The target was a glutathione-dependent peroxiredoxin from Candidatus Pelagibacter sp.

Target sequence: MRIKEGEKIPNSKVFVLSKEGPEEVSLGDFIGEDKVILFGLPGAFTPTCSVKHLPSFVNSMDKVKKKGITKVICISINDPYVMDAWGKSYNALGKITMVGDSRGEFTKSIGAEIDLKFAKGLGIRSGRYTMLIDGGVLKKVVEEVGKCETTTAENFLDQI

Starting binder: SREEILEEIAEVEAVIAGLDAQAQRIQDNNPGGYSDRVLYALAEVADKQDDAQEYLDELRAKLQ

All structures and shifts in binding described here were predicted by computation, and none was measured.

## Variant 1: Y40D

Y40D, in the binder's second helix, had a strongly negative predicted effect. Tyr40 had packed against target Ile114, Val145 and Gly146 and hydrogen-bonded to the backbone of Arg128 and Glu144. With aspartate, no reliable binding pose emerged. A short, charged side chain was probably a poor match for this largely nonpolar surface.

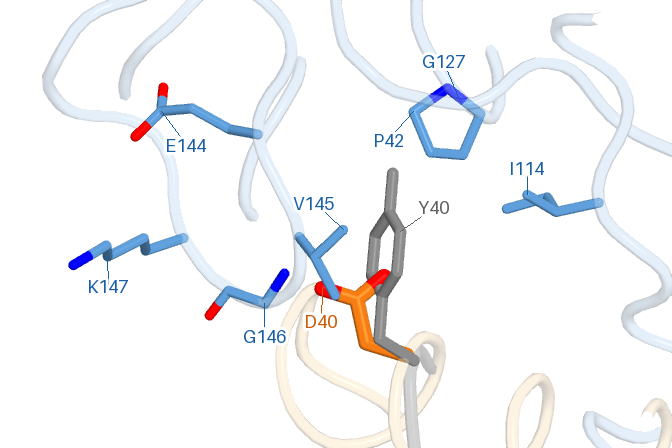
Y40D overlaid on the template's pose near target Ile114, Val145 and Gly146, with the old side chain gray, the new one orange and target residues blue. Only one of the repeated predictions is pictured each time, with dashes for its possible hydrogen bonds; the description keeps to bonds found in a majority of the models.

## Variant 2: L42R

The predicted effect of L42R, on the same helix, was sharply negative. Leu42 had rested against Phe118 and Ala119 in a target loop, and the arginine variant could not be placed with confidence. Arginine presumably lacked the compact hydrocarbon shape that fitted there.

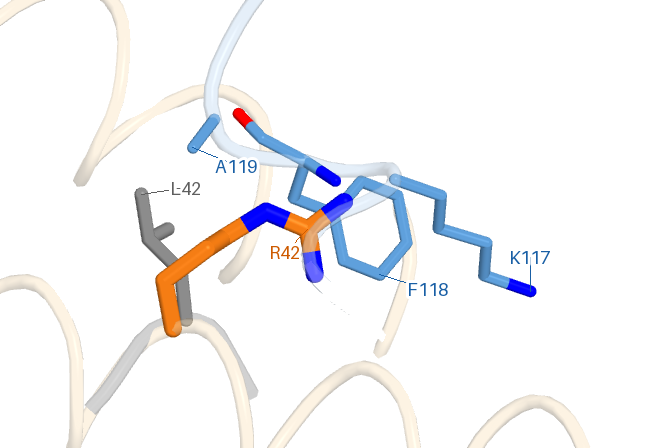
L42R overlaid on the template's pose beside target Phe118 and Ala119.

## Variant 3: Y40W

Y40W had a positive predicted effect and became the template. Tryptophan gave up tyrosine's two backbone hydrogen bonds but kept the packing on target Ile114, Val145 and Gly146, extending it to Pro42, Gly127 and Arg128. The broader ring system apparently buried enough surface to outweigh the lost bonds.

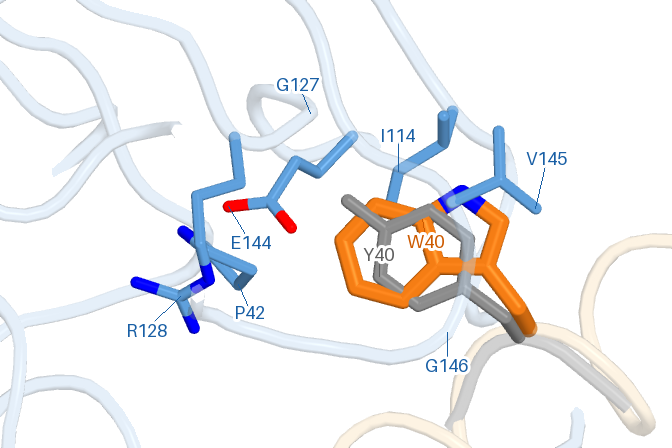
Y40W among target Pro42, Ile114, Gly127, Arg128, Val145 and Gly146.

## Variant 4: L42N

For L42N, the predicted effect was heavily negative, and the model gave no dependable pose. Asparagine is close to leucine in size, but its polar amide probably could not reproduce the packing on target Phe118 and Ala119.

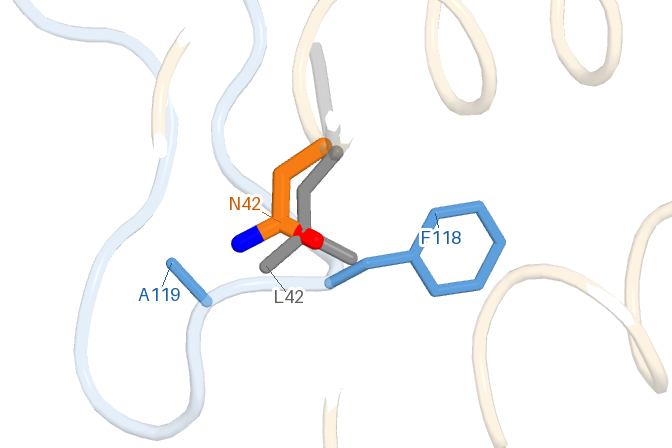
L42N overlaid on the template's pose next to target Phe118 and Ala119.

## Variant 5: L42I

L42I produced a large negative effect on predicted binding. Isoleucine is as hydrophobic as the leucine that lay against target Phe118 and Ala119, yet the pose became uncertain. Shape therefore seemed to matter too: isoleucine branches nearer the backbone, which alters its reach and suits a helix less well.

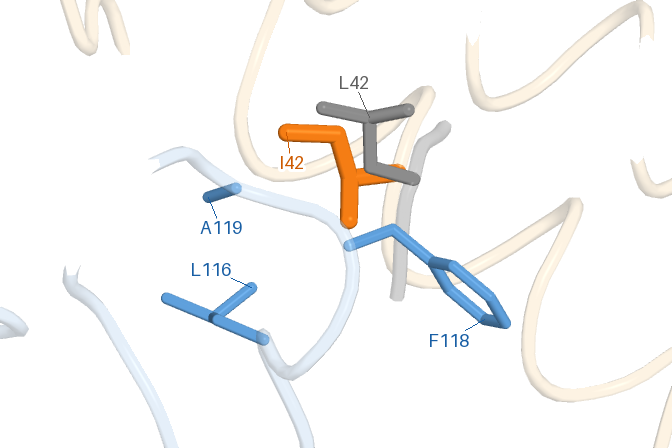
L42I with target Leu116, Phe118 and Ala119.

## Variant 6: R37K and L42N

Together, R37K and L42N had a markedly negative predicted effect. Arg37, in the binder's second helix, had formed a backbone-to-backbone hydrogen bond with target Gly146, which lysine could in principle also make. No credible pose remained, but L42N alone had done the same, so little could be learned about R37K.

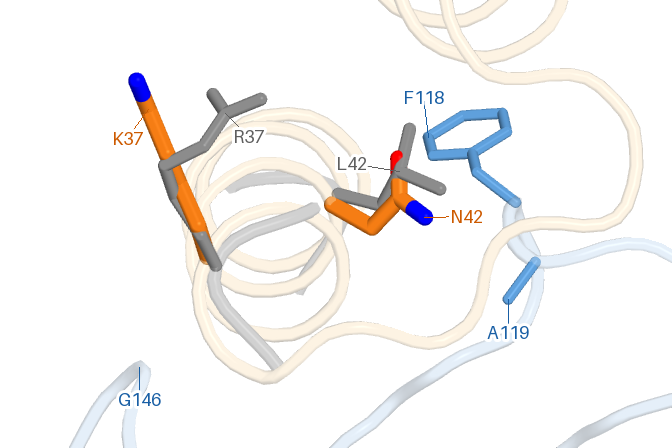
L42N and R37K overlaid on the template's pose with target Phe118, Ala119 and Gly146.

## Variant 7: A43K and D50N

The predicted effect of A43K with D50N, both in the second helix, was positive, and the template took on both changes. Ala43 had only grazed target Asp115 and Leu116, whereas lysine packed on Ile114 and Leu116. Asp50 had formed a salt bridge with target Lys117 while lying close to the like charge of Asp115. Neutral asparagine hydrogen-bonded to both, plausibly relieving that repulsion. This variant alone could not apportion the credit.

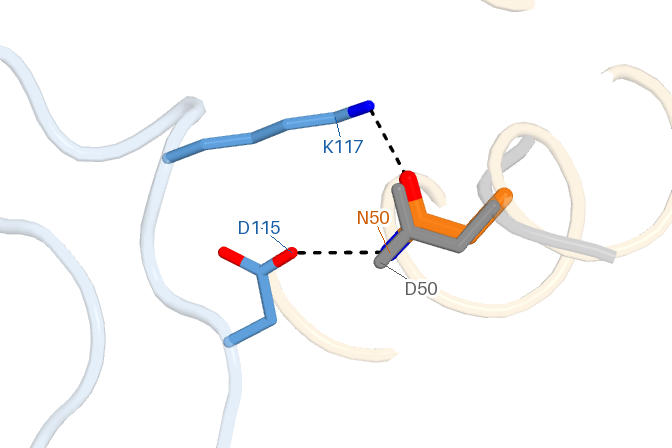
D50N with target Asp115 and Lys117.

## Variant 8: L42Y

L42Y was strongly negative in its predicted effect. Where leucine had packed on target Phe118 and Ala119, tyrosine left the binder without a trustworthy pose. A neighbouring phenylalanine was evidently no guarantee that a ring would fit, again suggesting a need for leucine's shape.

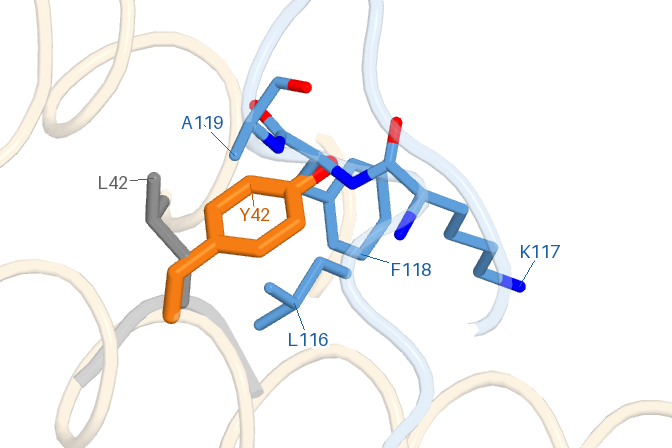
L42Y overlaid on the template's pose near target Leu116, Lys117, Phe118 and Ala119.

## Variant 9: A46L

With A46L, the predicted effect was steeply negative. Ala46, in the second helix, had sat against target Asp115, Lys117 and Phe118, and the leucine variant had no well-defined pose. The helix probably approached too closely here to admit a much larger side chain.

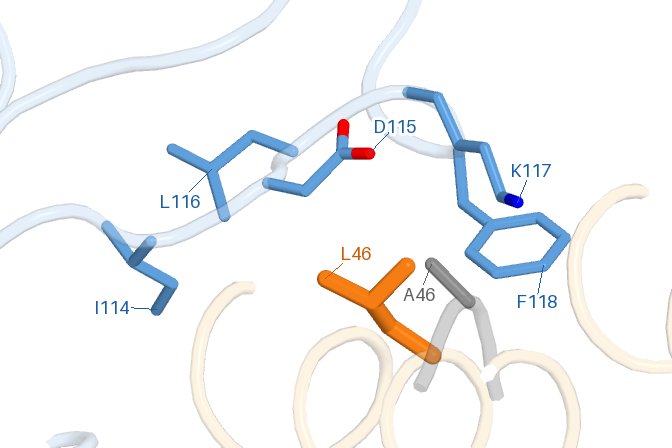
A46L beside target Asp115, Lys117 and Phe118.

## Variant 10: Q27N

Q27N, in the binder's first helix, gave a positive predicted effect and was carried into the template. Like glutamine, asparagine hydrogen-bonded to the backbone of target Phe118 and packed on Lys120. The new contact lay elsewhere, a hydrogen bond from binder Tyr34 to the Lys120 backbone. The shorter amide may have let the binder settle better against this loop.

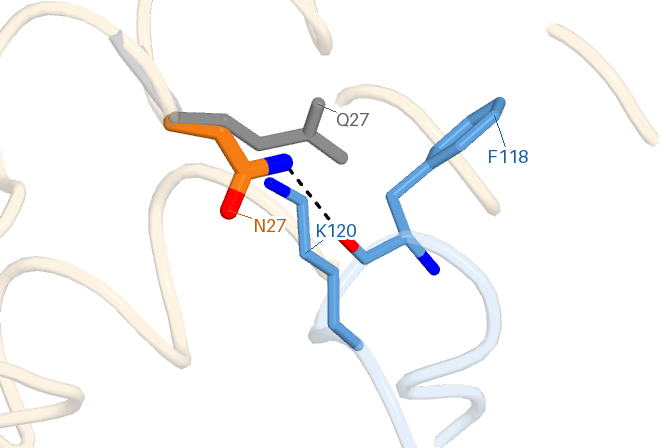
Q27N with target Phe118 and Lys120.

## Variant 11: K43Y

The predicted effect of K43Y was decidedly negative, and large. Lysine had lain on target Ile114 and Leu116. Tyrosine reached Pro42, Leu116, Leu122, Val145 and Gly146, but the whole binder shifted. Binder Asp20, Tyr34 and Trp40 gained contacts, while Asp36 lost its salt bridge to target Arg128 and both its packing and its backbone hydrogen bond with Thr48. Accommodating the ring seemed to cost more than the new contacts returned.

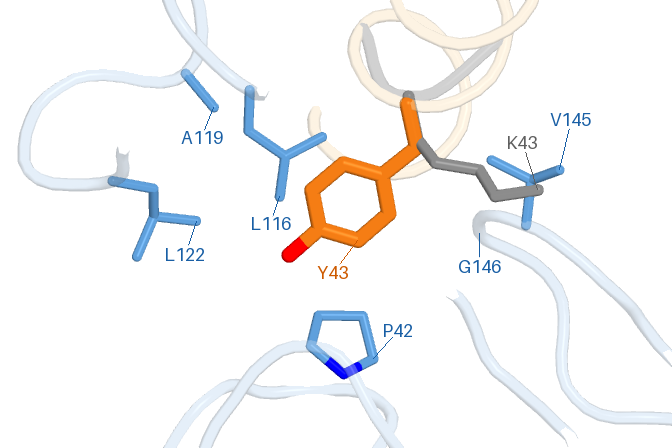
K43Y, with the old binder overlaid on the new pose, among target Pro42, Leu116, Leu122, Val145 and Gly146.

## Variant 12: Y34P and R37K

Combining Y34P with R37K had a very negative predicted effect. Tyr34, in the loop between the binder's helices, had packed on target Ala119 and bonded to the Lys120 backbone, whereas proline merely brushed Pro47. Lys37 kept the backbone bond to target Gly146. Binder Asp36 lost its backbone bond to Thr48, and Leu39 its packing on target Pro42. The contacts pointed toward the proline, although the changes were not separated.

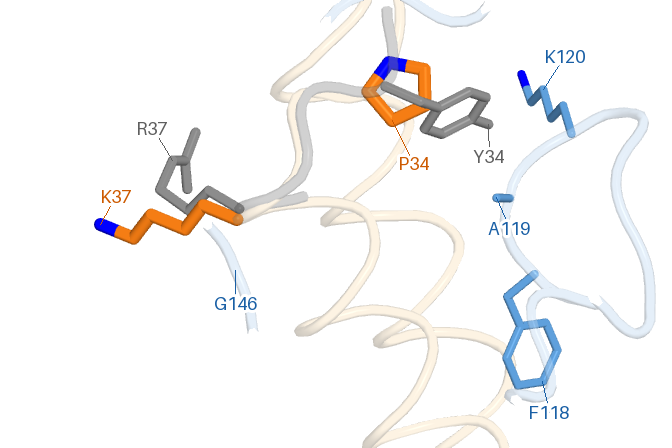
Y34P and R37K with target Ala119, Lys120 and Gly146.

## Variant 13: Y34L and L42R

A severely negative predicted effect followed from Y34L with L42R. Both original side chains had contacted target Ala119, and without them no convincing pose was found. L42R had already been enough to cause this, leaving the contribution of Y34L unresolved.

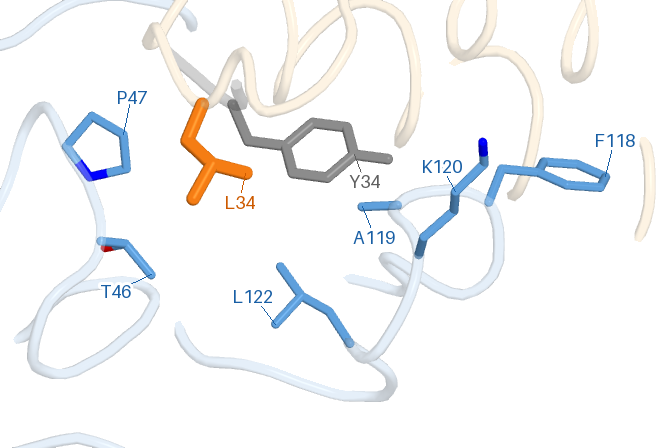
Y34L overlaid on the template's pose near target Pro47, Ala119 and Lys120.

## Variant 14: L39V and W40I

L39V and W40I, adjacent in the second helix, had a strongly negative predicted effect. Leu39 had packed on target Pro42 and Leu116, and Trp40 had spanned Pro42, Ile114, Gly127, Val145 and Gly146. The variant could not be positioned reliably. Both replacements were smaller and branched near the backbone, so they may have left this surface underfilled, though neither was tested alone.

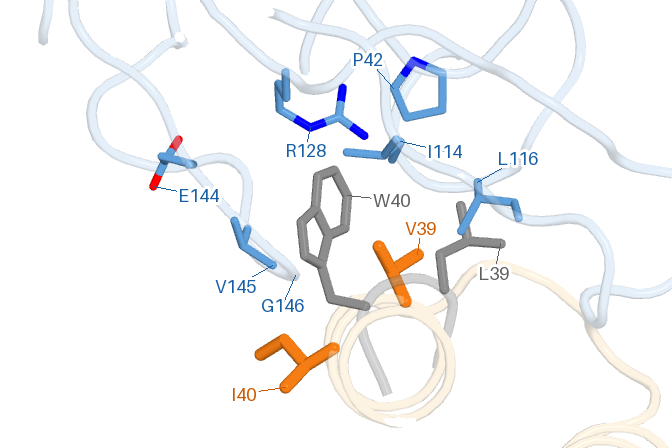
W40I and L39V with target Pro42, Ile114, Leu116, Val145 and Gly146.

## Variant 15: A23I and Y34R

For A23I with Y34R, the predicted effect was deeply negative, with no secure pose. Ala23, in the first helix, had packed on target Phe118, and Tyr34 had engaged Ala119 and Lys120. Isoleucine might have crowded the phenylalanine, or arginine might have failed to replace the tyrosine's contacts; the pair could not distinguish these possibilities.

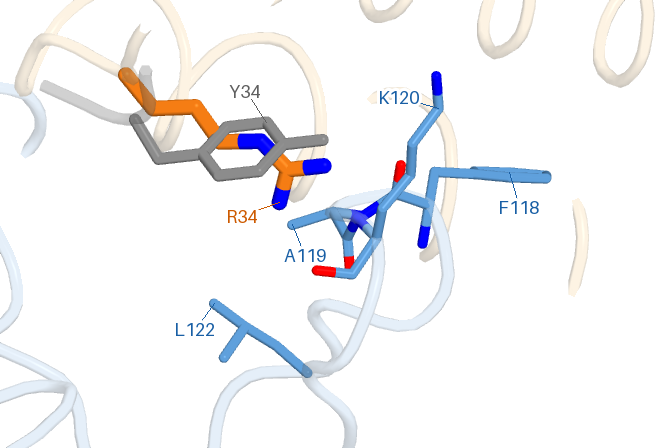
Y34R overlaid on the template's pose beside target Phe118, Ala119 and Lys120.

## Variant 16: K43A

The reversion K43A had an essentially neutral predicted effect, and the template kept lysine. Packing on target Ile114 and Leu116 gave way to slight contact with Asp115 and Leu116. Since the lysine appeared dispensable, the earlier gain from A43K with D50N most likely came from Asn50.

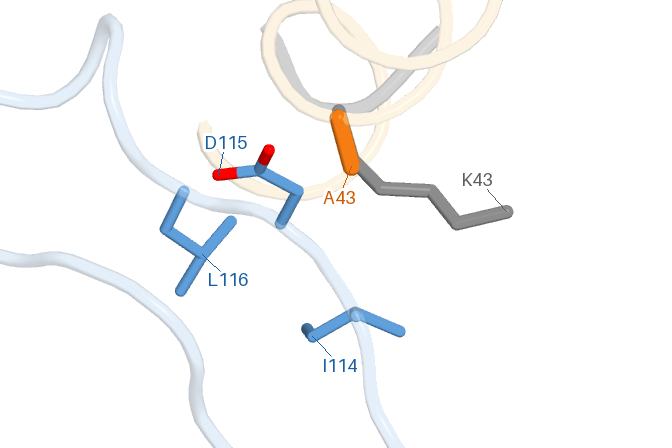
K43A with target Ile114, Asp115 and Leu116.

## Variant 17: D20L

D20L, in the first helix, had a negligible predicted effect and was not adopted. Aspartate had scarcely reached target Phe118, while leucine packed against it. The contacts did not explain why this added packing brought no benefit.

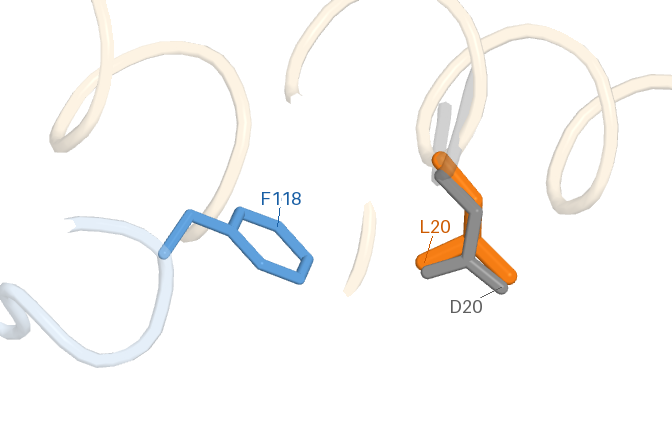
D20L next to target Phe118.

## Variant 18: Y34L

On its own, Y34L had a large negative predicted effect. Tyrosine's packing on target Ala119 and its bond to the Lys120 backbone were replaced by glancing contacts with Pro47, Ala119 and Lys120. As in the proline variant, binder Asp36 lost its backbone bond to Thr48. Tyr34 thus seemed both to hold the target loop and to help position its own neighbours.

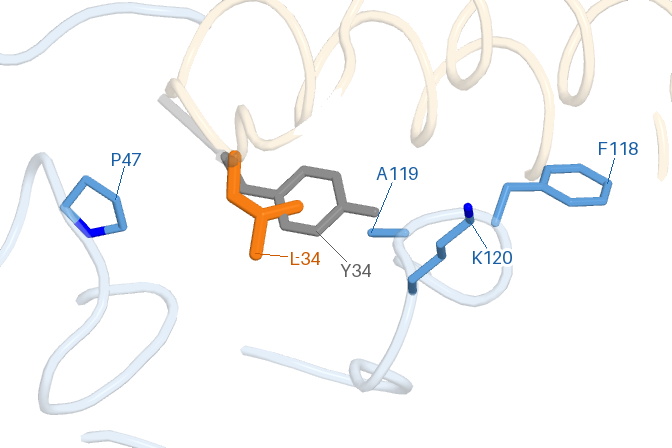
Y34L with target Pro47, Phe118, Ala119 and Lys120.

## The resulting design

The best design carried Q27N, Y40W, A43K and D50N. Its predicted binding was far better than that of the starting binder, and its interface was modelled with confidence.

Final binder: SREEILEEIAEVEAVIAGLDAQAQRINDNNPGGYSDRVLWALKEVADKQNDAQEYLDELRAKLQ

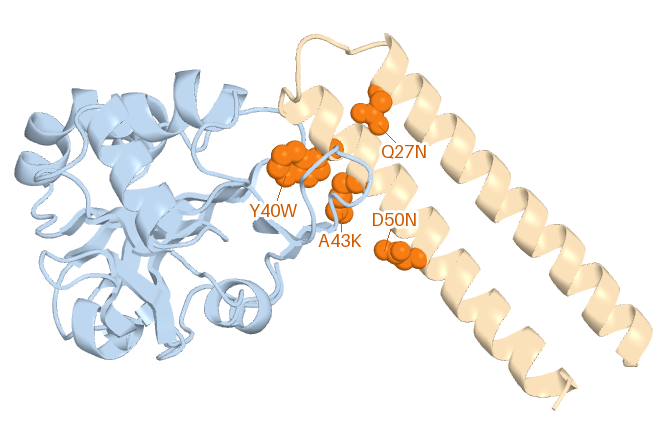
The final complex, with the target pale blue, the binder pale orange and side chains that differ from the start as orange spheres.

## What the target wanted

The predictions favored a large aromatic residue at binder position 40, with tryptophan the best of those tried, covering target Pro42, Ile114, Val145 and Gly146 alongside binder Leu39. Around target Phe118 they favored close fit: leucine at binder position 42, where even isoleucine was not tolerated, and a small residue at 46. Binder Ala23 and Val45 also lined this site, but were not tested individually.

Among the polar contacts, the predictions favored asparagine at binder position 27, tyrosine at 34, and a neutral amide at 50 to bridge target Asp115 and Lys117. Binder Asp36 was never changed, but its contacts with target Thr48 and Arg128 looked worth preserving, since several poorer variants lost some of them.

Binder positions 20 and 43 allowed some freedom, accepting aspartate or leucine and alanine or lysine, respectively. The predictions argued against a ring at 43, added bulk at 46, a short acidic residue at 40, and replacing Leu42 or Tyr34.